# Reading a minibinder's interface with a periplasmic binding protein

Our starting design is a 93-residue minibinder that lays its first strand alongside a strand of its target, a periplasmic binding protein/LacI transcriptional regulator from Pseudomonadota. All structures and binding effects here are computed estimates, untested by experiment.

Target sequence: MVLSGMPERSISELCHRNGLRLVLINRDDAHTGSVQIRLNDAEAARVALDSFLRAGCRRLALASSQAGTPSLLDRENGFLAEAEKRGLPVLCERLGPTSYESGLALGERLLVRAERPDAVFCTTDLLACGVMDAARHRFALSIPDDLSVIGFDDIEQASWDAYELTTFRQPVEEIGAAAVDWLSDGDTADGPRIIHLTAPMSWRKSVRGGNGK

Starting binder: MSETSEEFFEKIVKVIEEKYPEKLEELEKKGIPGAMILMDFTDPITGKEVPNMVYPFRPGVEPLIFRFPKELLEKDKEKIEKMVKESLSKKPR

Backbone model:
């Protein structure tokens, strides 16, 4: 397990011995004298569900990888929990690593069904791009009319004309500010400080009627 | 495998350097040589390395970005700390 992540005590000891401040981004492991900067992933997932419902979508799906990181699990669980609260079934598929190729395979698996979804929340933009390409090129579906898609990350490709993907932006400026603020005034003797930031939605054209208004 | 984690590190560093350069100099003057920045790992299926960054605050010194192969265990802790110390000691370019 050391190689999939440094042991907590080893990381903290190394930082202490070398006078380093410790910053954790999108992690849930606790280290004395550190800051955890995390996104409110579950809230973003709830906003994605609301967006599909407002768009008139009826057959909801979730597409995710098997990577199982804390951020991915929070996005999955937030979407599924909100749907369950509203009594809405969700077709859930998980496949492979977080990659475009996994997105292609997820699209195939979701869209080959007789009762295919008309809305897919993809837990990353890489997966979303694969799903969108499968929909367009393998099933001749139109986006957003036949299938609405929401991703997460706001990668460069999300803004390309080929995708115009509605997604959530990682708040890089706010993350940098929070890190610097803590680095300037951090107390290494205290338990971890946890800072939650909001990932704002970037409205584009991959959801019915969606252009961010 | 997630290529987006390394891109995300680069974006964070760019924000810090563009908007907060005076803060980094203040930290270094206070005897705080840098930060260790850890991000979530994304590929437990392949055993791919978790990206880590040592970000020295000394102006003009490049961050050290490193990954650990699965076979790097406790036996490589001394090698890792040597890499960190060398990063913090580098002269500006």
């Amino acid at each position: 397990m050391v190689l999939s992540g440094m042991p907590e005590r080893s990381i903290s000891e190394l930082c202490h011995r070398n006078g380093l401040r410790l910053v954790l981004i999108n992690r849930d492991d606790a280290h004395t004298g550190s800051v955890q900067i995390r996104l409110n992933d579950a809230e973003a997932a709830r906003v994605a569900l609301d967006s599909f419902l407002r768009a008139g979508c009826r057959r909801l799906a979730l597409a995710s990888s098997q990577a199982g990181t804390p951020s991915l699990l929070d996005r999955e669980n937030g979407f599924l929990a909100e749907a369950e609260k509203r009594g809405l079934p969700v077709l859930c598929e998980r496949l492979g690593p977080t990659s475009y190729e996994s997105g292609l395979a997820l699209g195939e698996r979701l869209l080959v069904r007789a009762e295919r979804p008309d809305a897919v929340f993809c837990t990353t933009d890489l997966l979303a791009c694969g799903v969108m390409d499968a929909a367009r090129h393998r099933f001749a579906l139109s986006i957003p009319d036949d299938l609405s898609v929401i991703g997460f990350d706001d990668i460069e490709q999300a803004s390309w004309d080929a995708y115009e993907l509605t997604t959530f932006r990682q708040p890089v400026e706010e993350i940098g500010a929070a890190a610097v603020d803590w680095l300037s005034d951090g107390d290494t003797a205290d338990g971890p400080r946890i800072i939650h930031l909001t990932a704002p939605m970037s409205w584009r054209k991959s959801v019915r009627g969606g252009n961010g208004k | 495998m997630s290529e987006t984690s390394e891109e995300f590190f680069e974006k964070i560093v760019k924000v810090i350097e563009e908007k907060y350069p005076e803060k980094l100099e203040e930290l270094e003057k206070k005897g705080i040589p840098g930060a260790m920045i850890l991000m979530d790992f994304t590929d437990p299926i392949t055993g791919k390395e978790v990206p880590n960054m040592v970000y020295p605050f000394r102006p003009g010194v490049e961050p050290l970005i490193f990954r650990f192969p699965k076979e790097l265990l406790e036996k490589d802790k001394e090698k890792i700390e040597k890499m960190v110390k060398e990063s913090l000691s580098k002269k500006p370019r």

The binder's Gly34, Met36, Leu38 and Asp40 form backbone hydrogen bonds along target Arg21, Val23 and Ile25. On one side, its first two helices cover the target helix running from Val172 to Ser184. On the other, its fourth helix meets target Leu14, Arg17 and Asn18.

Each step edits the parent, meaning the best design so far. Residues belong to the binder unless marked as the target's.

## The flanking helices

Problem: Would you expect alanine in place of Leu27 to help this binder engage the target?

Solution: No, predicted engagement is about the same, and the parent stays. This second-helix position gives up its packing against target Leu183, while Lys23 gains salt bridges to target Asp181 and Asp185, which may compensate.

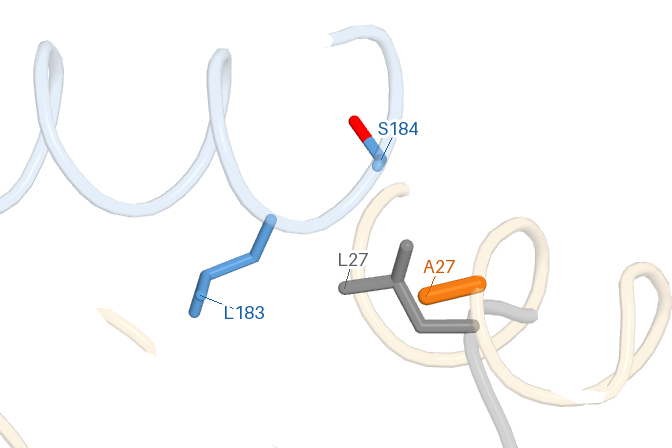
Alanine (orange) in place of Leu27 (gray), with target Leu183 and Ser184 (blue). Only one of the repeated predictions is pictured each time, with dashes for its possible hydrogen bonds; only those that persist from model to model count as bonds in the text.

Problem: Should the variant with glutamine in place of Glu81 bind worse than the parent?

Solution: Yes, it is predicted to bind worse. From the fourth helix, glutamate touches target Leu14, forms a salt bridge with target Arg17 and hydrogen-bonds to target Asn18. Neutral glutamine loses these contacts and the binder shifts, suggesting that the charge helps anchor this helix.

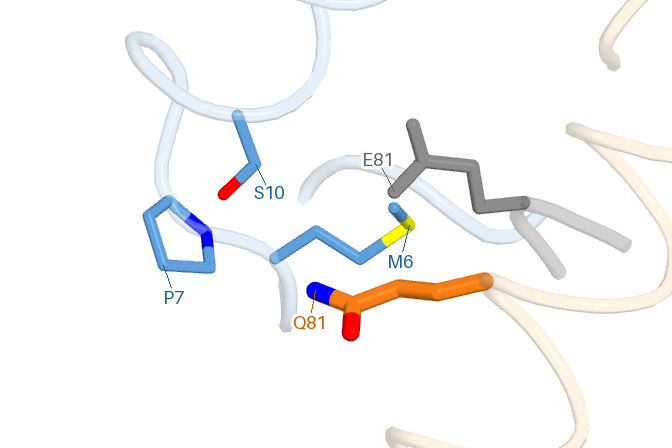
Glutamine in place of Glu81, with target Met6, Pro7 and Ser10 and the parent overlaid on the new pose.

Problem: True or false: isoleucine in place of Val15, lysine in place of Pro21, aspartate in place of Lys70 and glutamate in place of Lys85 would outperform the parent.

Solution: False, predicted binding is far worse. Ile15 adds contact with target Val172, but Glu85 leaves target Asn18, as does Glu81, and the binder moves. Positions 21 and 70 have no lasting target contact, so the disturbed fourth helix is a plausible culprit.

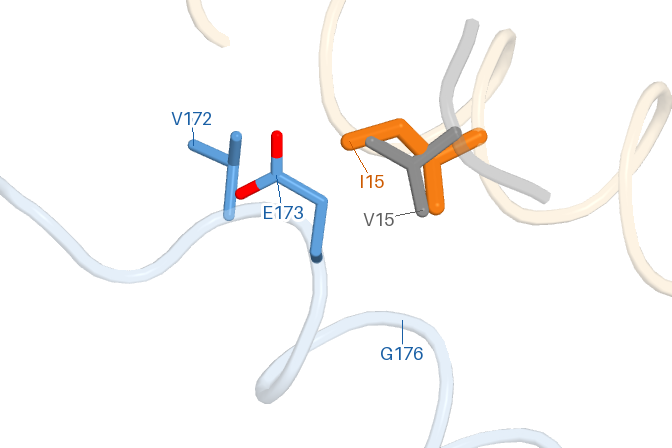
Isoleucine in place of Val15, with target Val172, Glu173 and Gly176.

## The paired strand and its loops

Problem: Is binding lost with lysine in place of Met36?

Solution: Yes, predicted binding declines sharply. Methionine rests against target Cys15 and Leu22, whereas the lysine variant cannot be placed reliably on the target. Burying a charge in this nonpolar patch is probably too costly.

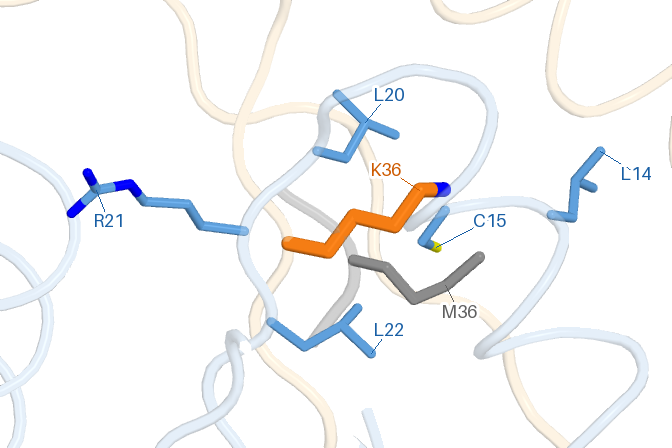
Lysine in place of Met36, with target Leu14, Cys15 and Leu22.

Problem: Would you expect lysine in place of Pro33 to help?

Solution: Yes, it is predicted to help, and this variant becomes the parent. In the loop before the strand, proline simply leans on target Gly19, while lysine makes a backbone hydrogen bond with it. Proline lacks an amide hydrogen and restricts the backbone, so replacing it may let the strand pairing extend.

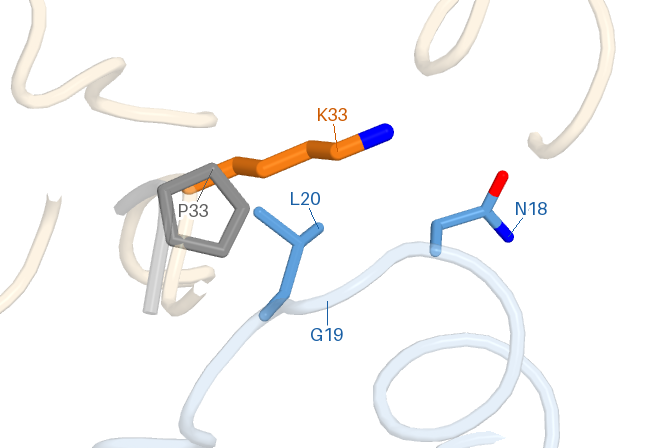
Lysine in place of Pro33, with target Asn18, Gly19 and Leu20.

Problem: Should histidine in place of Phe8, leucine in place of Met36, phenylalanine in place of Met39 and aspartate in place of Thr42 weaken binding?

Solution: No, modelled binding improves, and all four edits carry forward. Leu36 keeps methionine's contacts and adds target Ile11, which suits a nonpolar side chain. His8 trades target Val172 for target Asp153, Phe39 stays on target Ile25, and Asp42 leaves target Thr98. No single edit can take the credit.

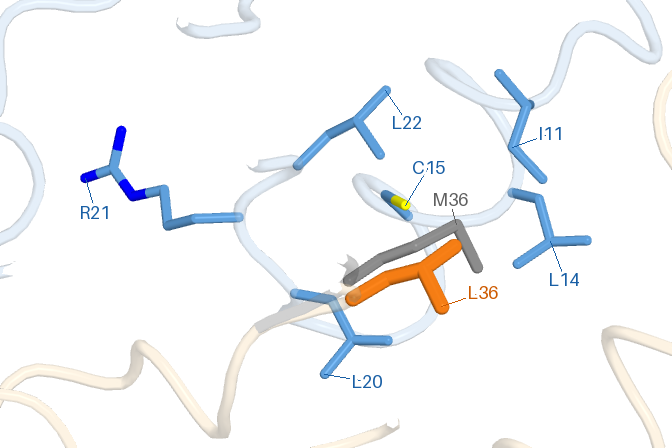
Leucine in place of Met36, with target Ile11, Cys15 and Leu22.

Problem: True or false: asparagine in place of Leu38, phenylalanine in place of Ile80 and histidine in place of Leu88 would beat the parent.

Solution: False, the variant is predicted to fall far short. Asn38 hydrogen-bonds to target Arg27 but loses target Leu22, His88 leaves target Leu20, and Phe80 swaps target Ile11 for target Cys15. The binder shifts, and the new polar bond probably cannot repay the lost hydrophobic packing.

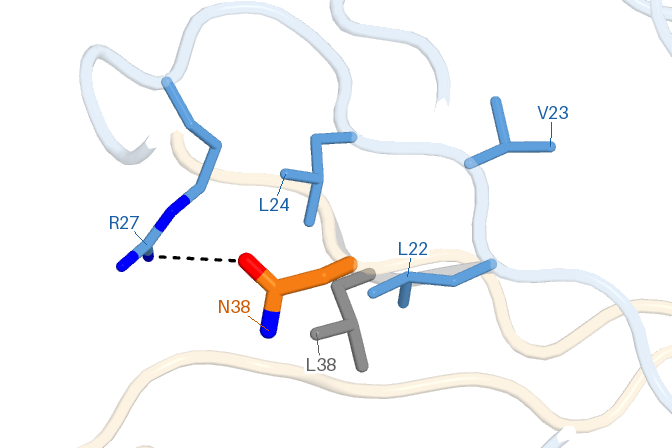
Asparagine in place of Leu38, with target Leu22, Leu24 and Arg27.

Problem: Is binding lost with leucine in place of Lys33, tyrosine in place of Asp40 and serine in place of Lys85?

Solution: Yes, computed binding drops steeply. Positions 33 and 40 keep their backbone bonds, and position 85 still only grazes target Asn18. Tyr40 adds contact with target Asn26 and Arg27, but its bulk may contribute to a shift that takes Leu36 off target Ile11.

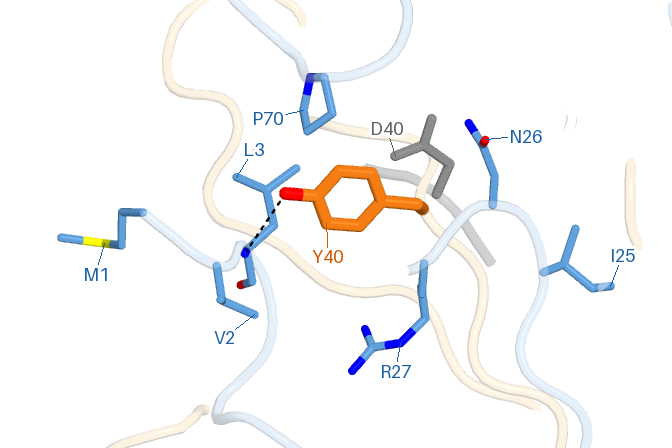
Tyrosine in place of Asp40, with target Ile25, Asn26 and Arg27.

Problem: Would arginine in place of Lys11, alanine in place of Ile37, leucine in place of Ile45 and arginine in place of Lys85 help engagement?

Solution: No, they are expected to hinder it greatly. Arg11 stays on target Val172, but little Ala37 gives up packing against target Val23 and Ile25. Leu45 leaves target Gln66, Gly96 and Pro97. Arg85 bonds to target Asn18 while bringing positive charge near target Arg17. Lost packing and repulsion could both contribute.

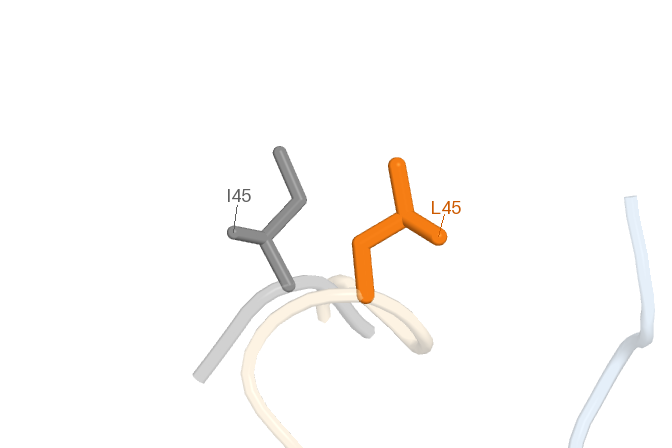
Leucine in place of Ile45, with the parent overlaid on the new pose.

## The helices around the strand

Problem: Should serine in place of Thr4, isoleucine in place of both Ala35 and Phe39, and valine in place of Lys77 weaken binding?

Solution: Yes, predicted binding is much weaker. Ser4 loses target Asp153 and Ile155, and Val77 exchanges target Arg9 and Ile11 for target Leu14. Ile35 gains target Leu183 and Ile39 retains target Ile25, apparently too little to offset the losses.

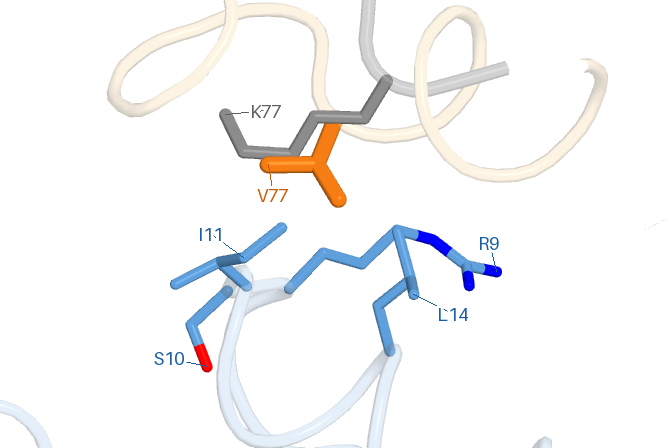
Valine in place of Lys77, with target Arg9, Ser10, Ile11 and Leu14.

Problem: True or false: phenylalanine in place of His8 and arginine in place of both Gly34 and Lys77 would outperform the parent.

Solution: False, modelled binding is far poorer. Arg34 loses glycine's backbone bonds to target Gly19 and Arg21, perhaps because there is little room for a side chain. The binder shifts, Arg77 only skims the target, and Phe8 trades target Asp153 for target Val172.

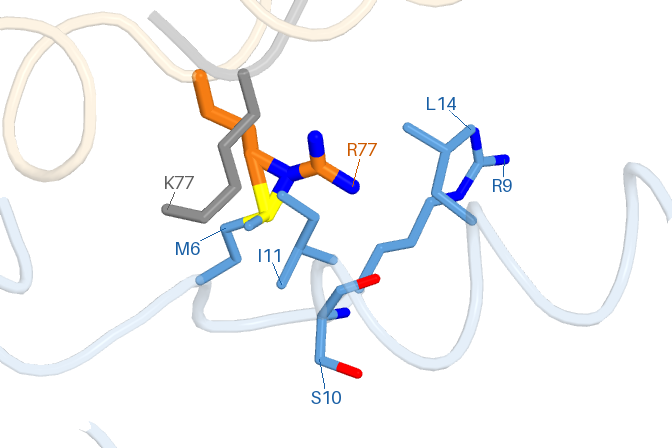
Arginine in place of Lys77, with target Arg9, Ser10 and Leu14 and the parent overlaid on the new pose.

Problem: Is binding lost with glutamate in place of Lys48, methionine in place of Phe66 and leucine in place of Lys77?

Solution: No, a gain is predicted, and all three edits join the parent. Like lysine, Leu77 lies against target Arg9, Ser10 and Ile11, but it puts no positive charge beside the arginine. That may help, although indirect effects of Glu48 and Met66, which lack stable target contacts, cannot be excluded.

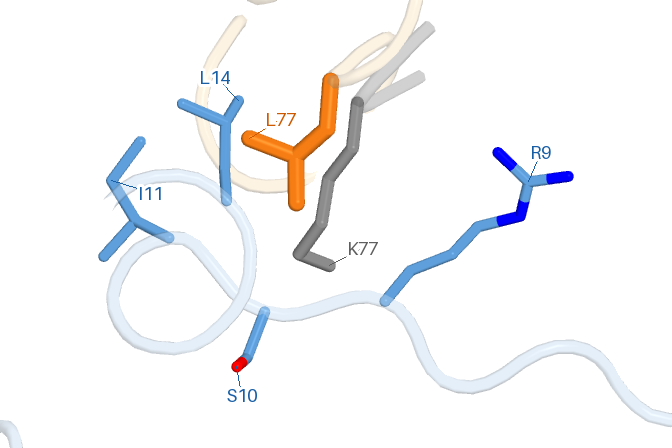
Leucine in place of Lys77, with target Arg9, Ser10 and Ile11.

## The second helix and the loop after the strand

Problem: Would you expect help from arginine in place of Lys23, isoleucine in place of Lys33, leucine in place of Asp40 and glutamate in place of Asp43?

Solution: No, predicted engagement is far worse. Arg23 gains a salt bridge to target Asp181, Ile33 and Leu40 keep their backbone bonds, and Glu43 moves from target Thr98 to target Thr69. Gly34 loses its bond to target Gly19, but the contacts do not readily explain so large a decline.

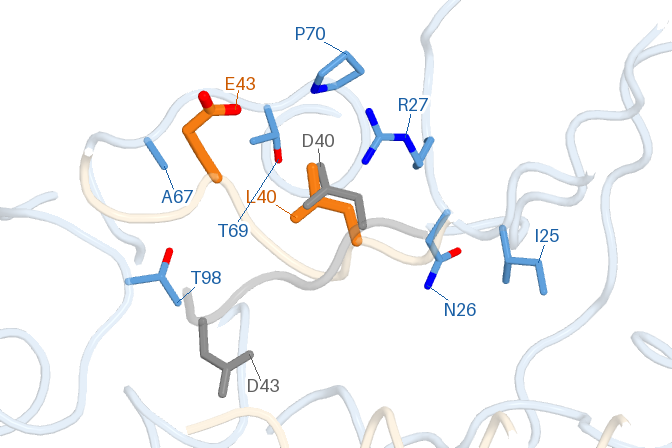
Leucine in place of Asp40 and glutamate in place of Asp43, with target Ile25, Arg27, Thr69 and Thr98.

Problem: Should alanine in place of Lys23, tyrosine in place of Leu24, leucine in place of Phe41 and serine in place of Asp43 make binding worse?

Solution: Yes, a large decline is predicted. Positions 23 and 24 give up packing around target Leu183 and Ser184. In the loop, Leu41 makes no lasting contact, Ser43 leaves target Thr98, and Asp42 loses the parent's salt bridge to target Arg75. Either region could be responsible.

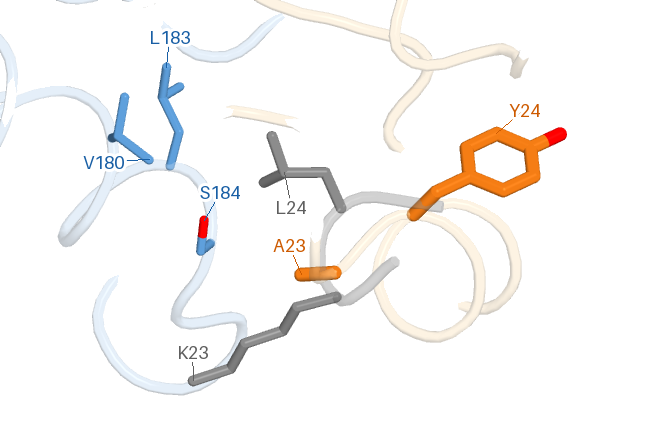
Alanine in place of Lys23 and tyrosine in place of Leu24, with target Val180, Leu183 and Ser184.

## The strand's nonpolar face and the fourth helix

Problem: True or false: valine in place of Leu36, isoleucine in place of Leu38, methionine in place of Leu77 and glutamine in place of Glu81 would beat the parent.

Solution: False, computed binding is much weaker. Val36 and Met77 both lose target Ile11, though Ile38 picks it up. Gln81 again lacks the bonds to target Arg17 and Asn18, a likely contributor given its earlier result alone.

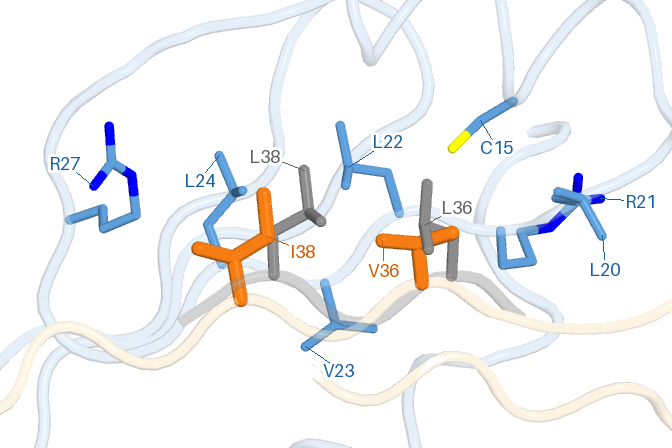
Isoleucine in place of Leu38 and valine in place of Leu36, with target Cys15, Leu22 and Leu24.

Problem: Is binding lost with valine in place of Glu81?

Solution: Yes, predicted binding falls sharply. Valine still touches target Leu14 but cannot bond to target Arg17 or Asn18. Together with the glutamine step, this suggests that the carboxylate is what matters.

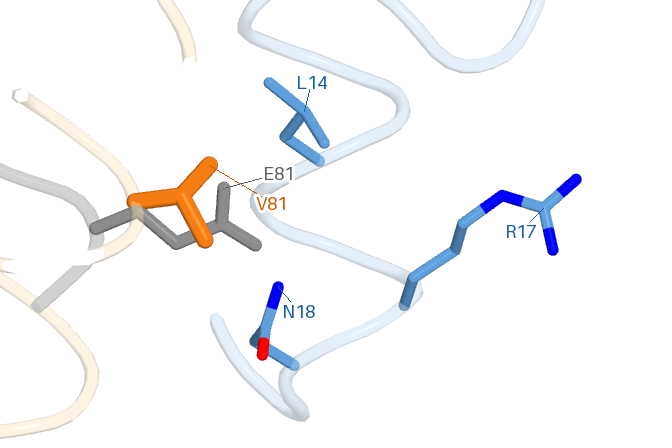
Valine in place of Glu81, with target Leu14, Arg17 and Asn18.

Problem: Would phenylalanine in place of Leu38 help the binder engage?

Solution: No, it is expected to hinder engagement severely. Phe38 keeps target Leu22 and Leu24 and adds target Ile11, yet Asp42 and Asp43 lose target Thr98. The local contacts do not explain the drop, though the ring may disturb the following loop.

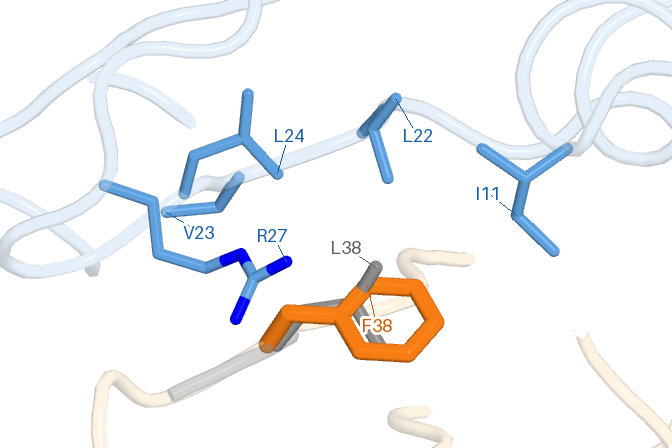
Phenylalanine in place of Leu38, with target Ile11, Leu22 and Leu24.

Problem: Should phenylalanine in place of His8, isoleucine in place of Leu27, valine in place of Gly31 and methionine in place of Leu38 weaken binding?

Solution: Yes, modelled binding is far weaker. Phe8, Ile27 and Met38 keep or extend their contacts, while Val31 loses a glancing touch on target Gly19. Gly34 also loses its bond there, hinting at a strained loop, but the cause is unclear.

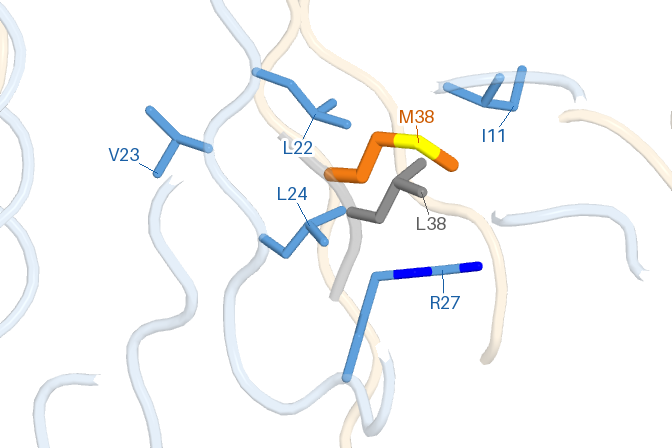
Methionine in place of Leu38, with target Leu22, Leu24 and Arg27.

## The whole interface

The best design carries His8, Lys33, Leu36, Phe39, Asp42, Glu48, Met66 and Leu77. It is predicted to bind far better than the start, with a confidently modelled interface.

Final binder: MSETSEEHFEKIVKVIEEKYPEKLEELEKKGIKGALILFDFDDPITGEEVPNMVYPFRPGVEPLIMRFPKELLEKDLEKIEKMVKESLSKKPR

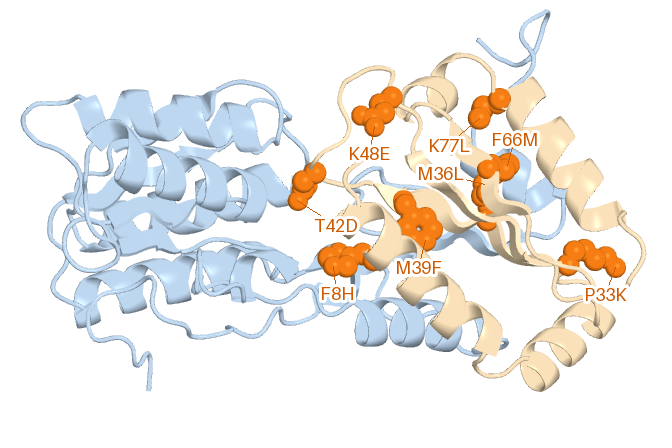
The final complex, with the target pale blue, the binder pale orange and side chains that differ from the start as orange spheres.

The predictions favor a binder whose backbone pairs with the target from Gly19 to Ile25, with lysine rather than proline at position 33 and probably glycine at 34. They favor nonpolar side chains along that strand: Leu36 against target Ile11, Cys15 and Leu22, Leu38 against target Leu22 and Leu24, and Ile37 and Phe39 over target Ile25.

Beside the strand, the clearest preference is for Glu81 facing target Arg17 and Asn18. Grouped edits give more tentative support to Leu77 near target Arg9, Leu24 on target Leu183, and the acidic Asp42 and Asp43 near target Arg75 and Thr98.

The predictions argue against lysine at 36, an aromatic ring at 38 and removing the charge at 81. Added contact alone is a poor guide, since several variants touch more of the target at the edited position and are still predicted to bind far worse.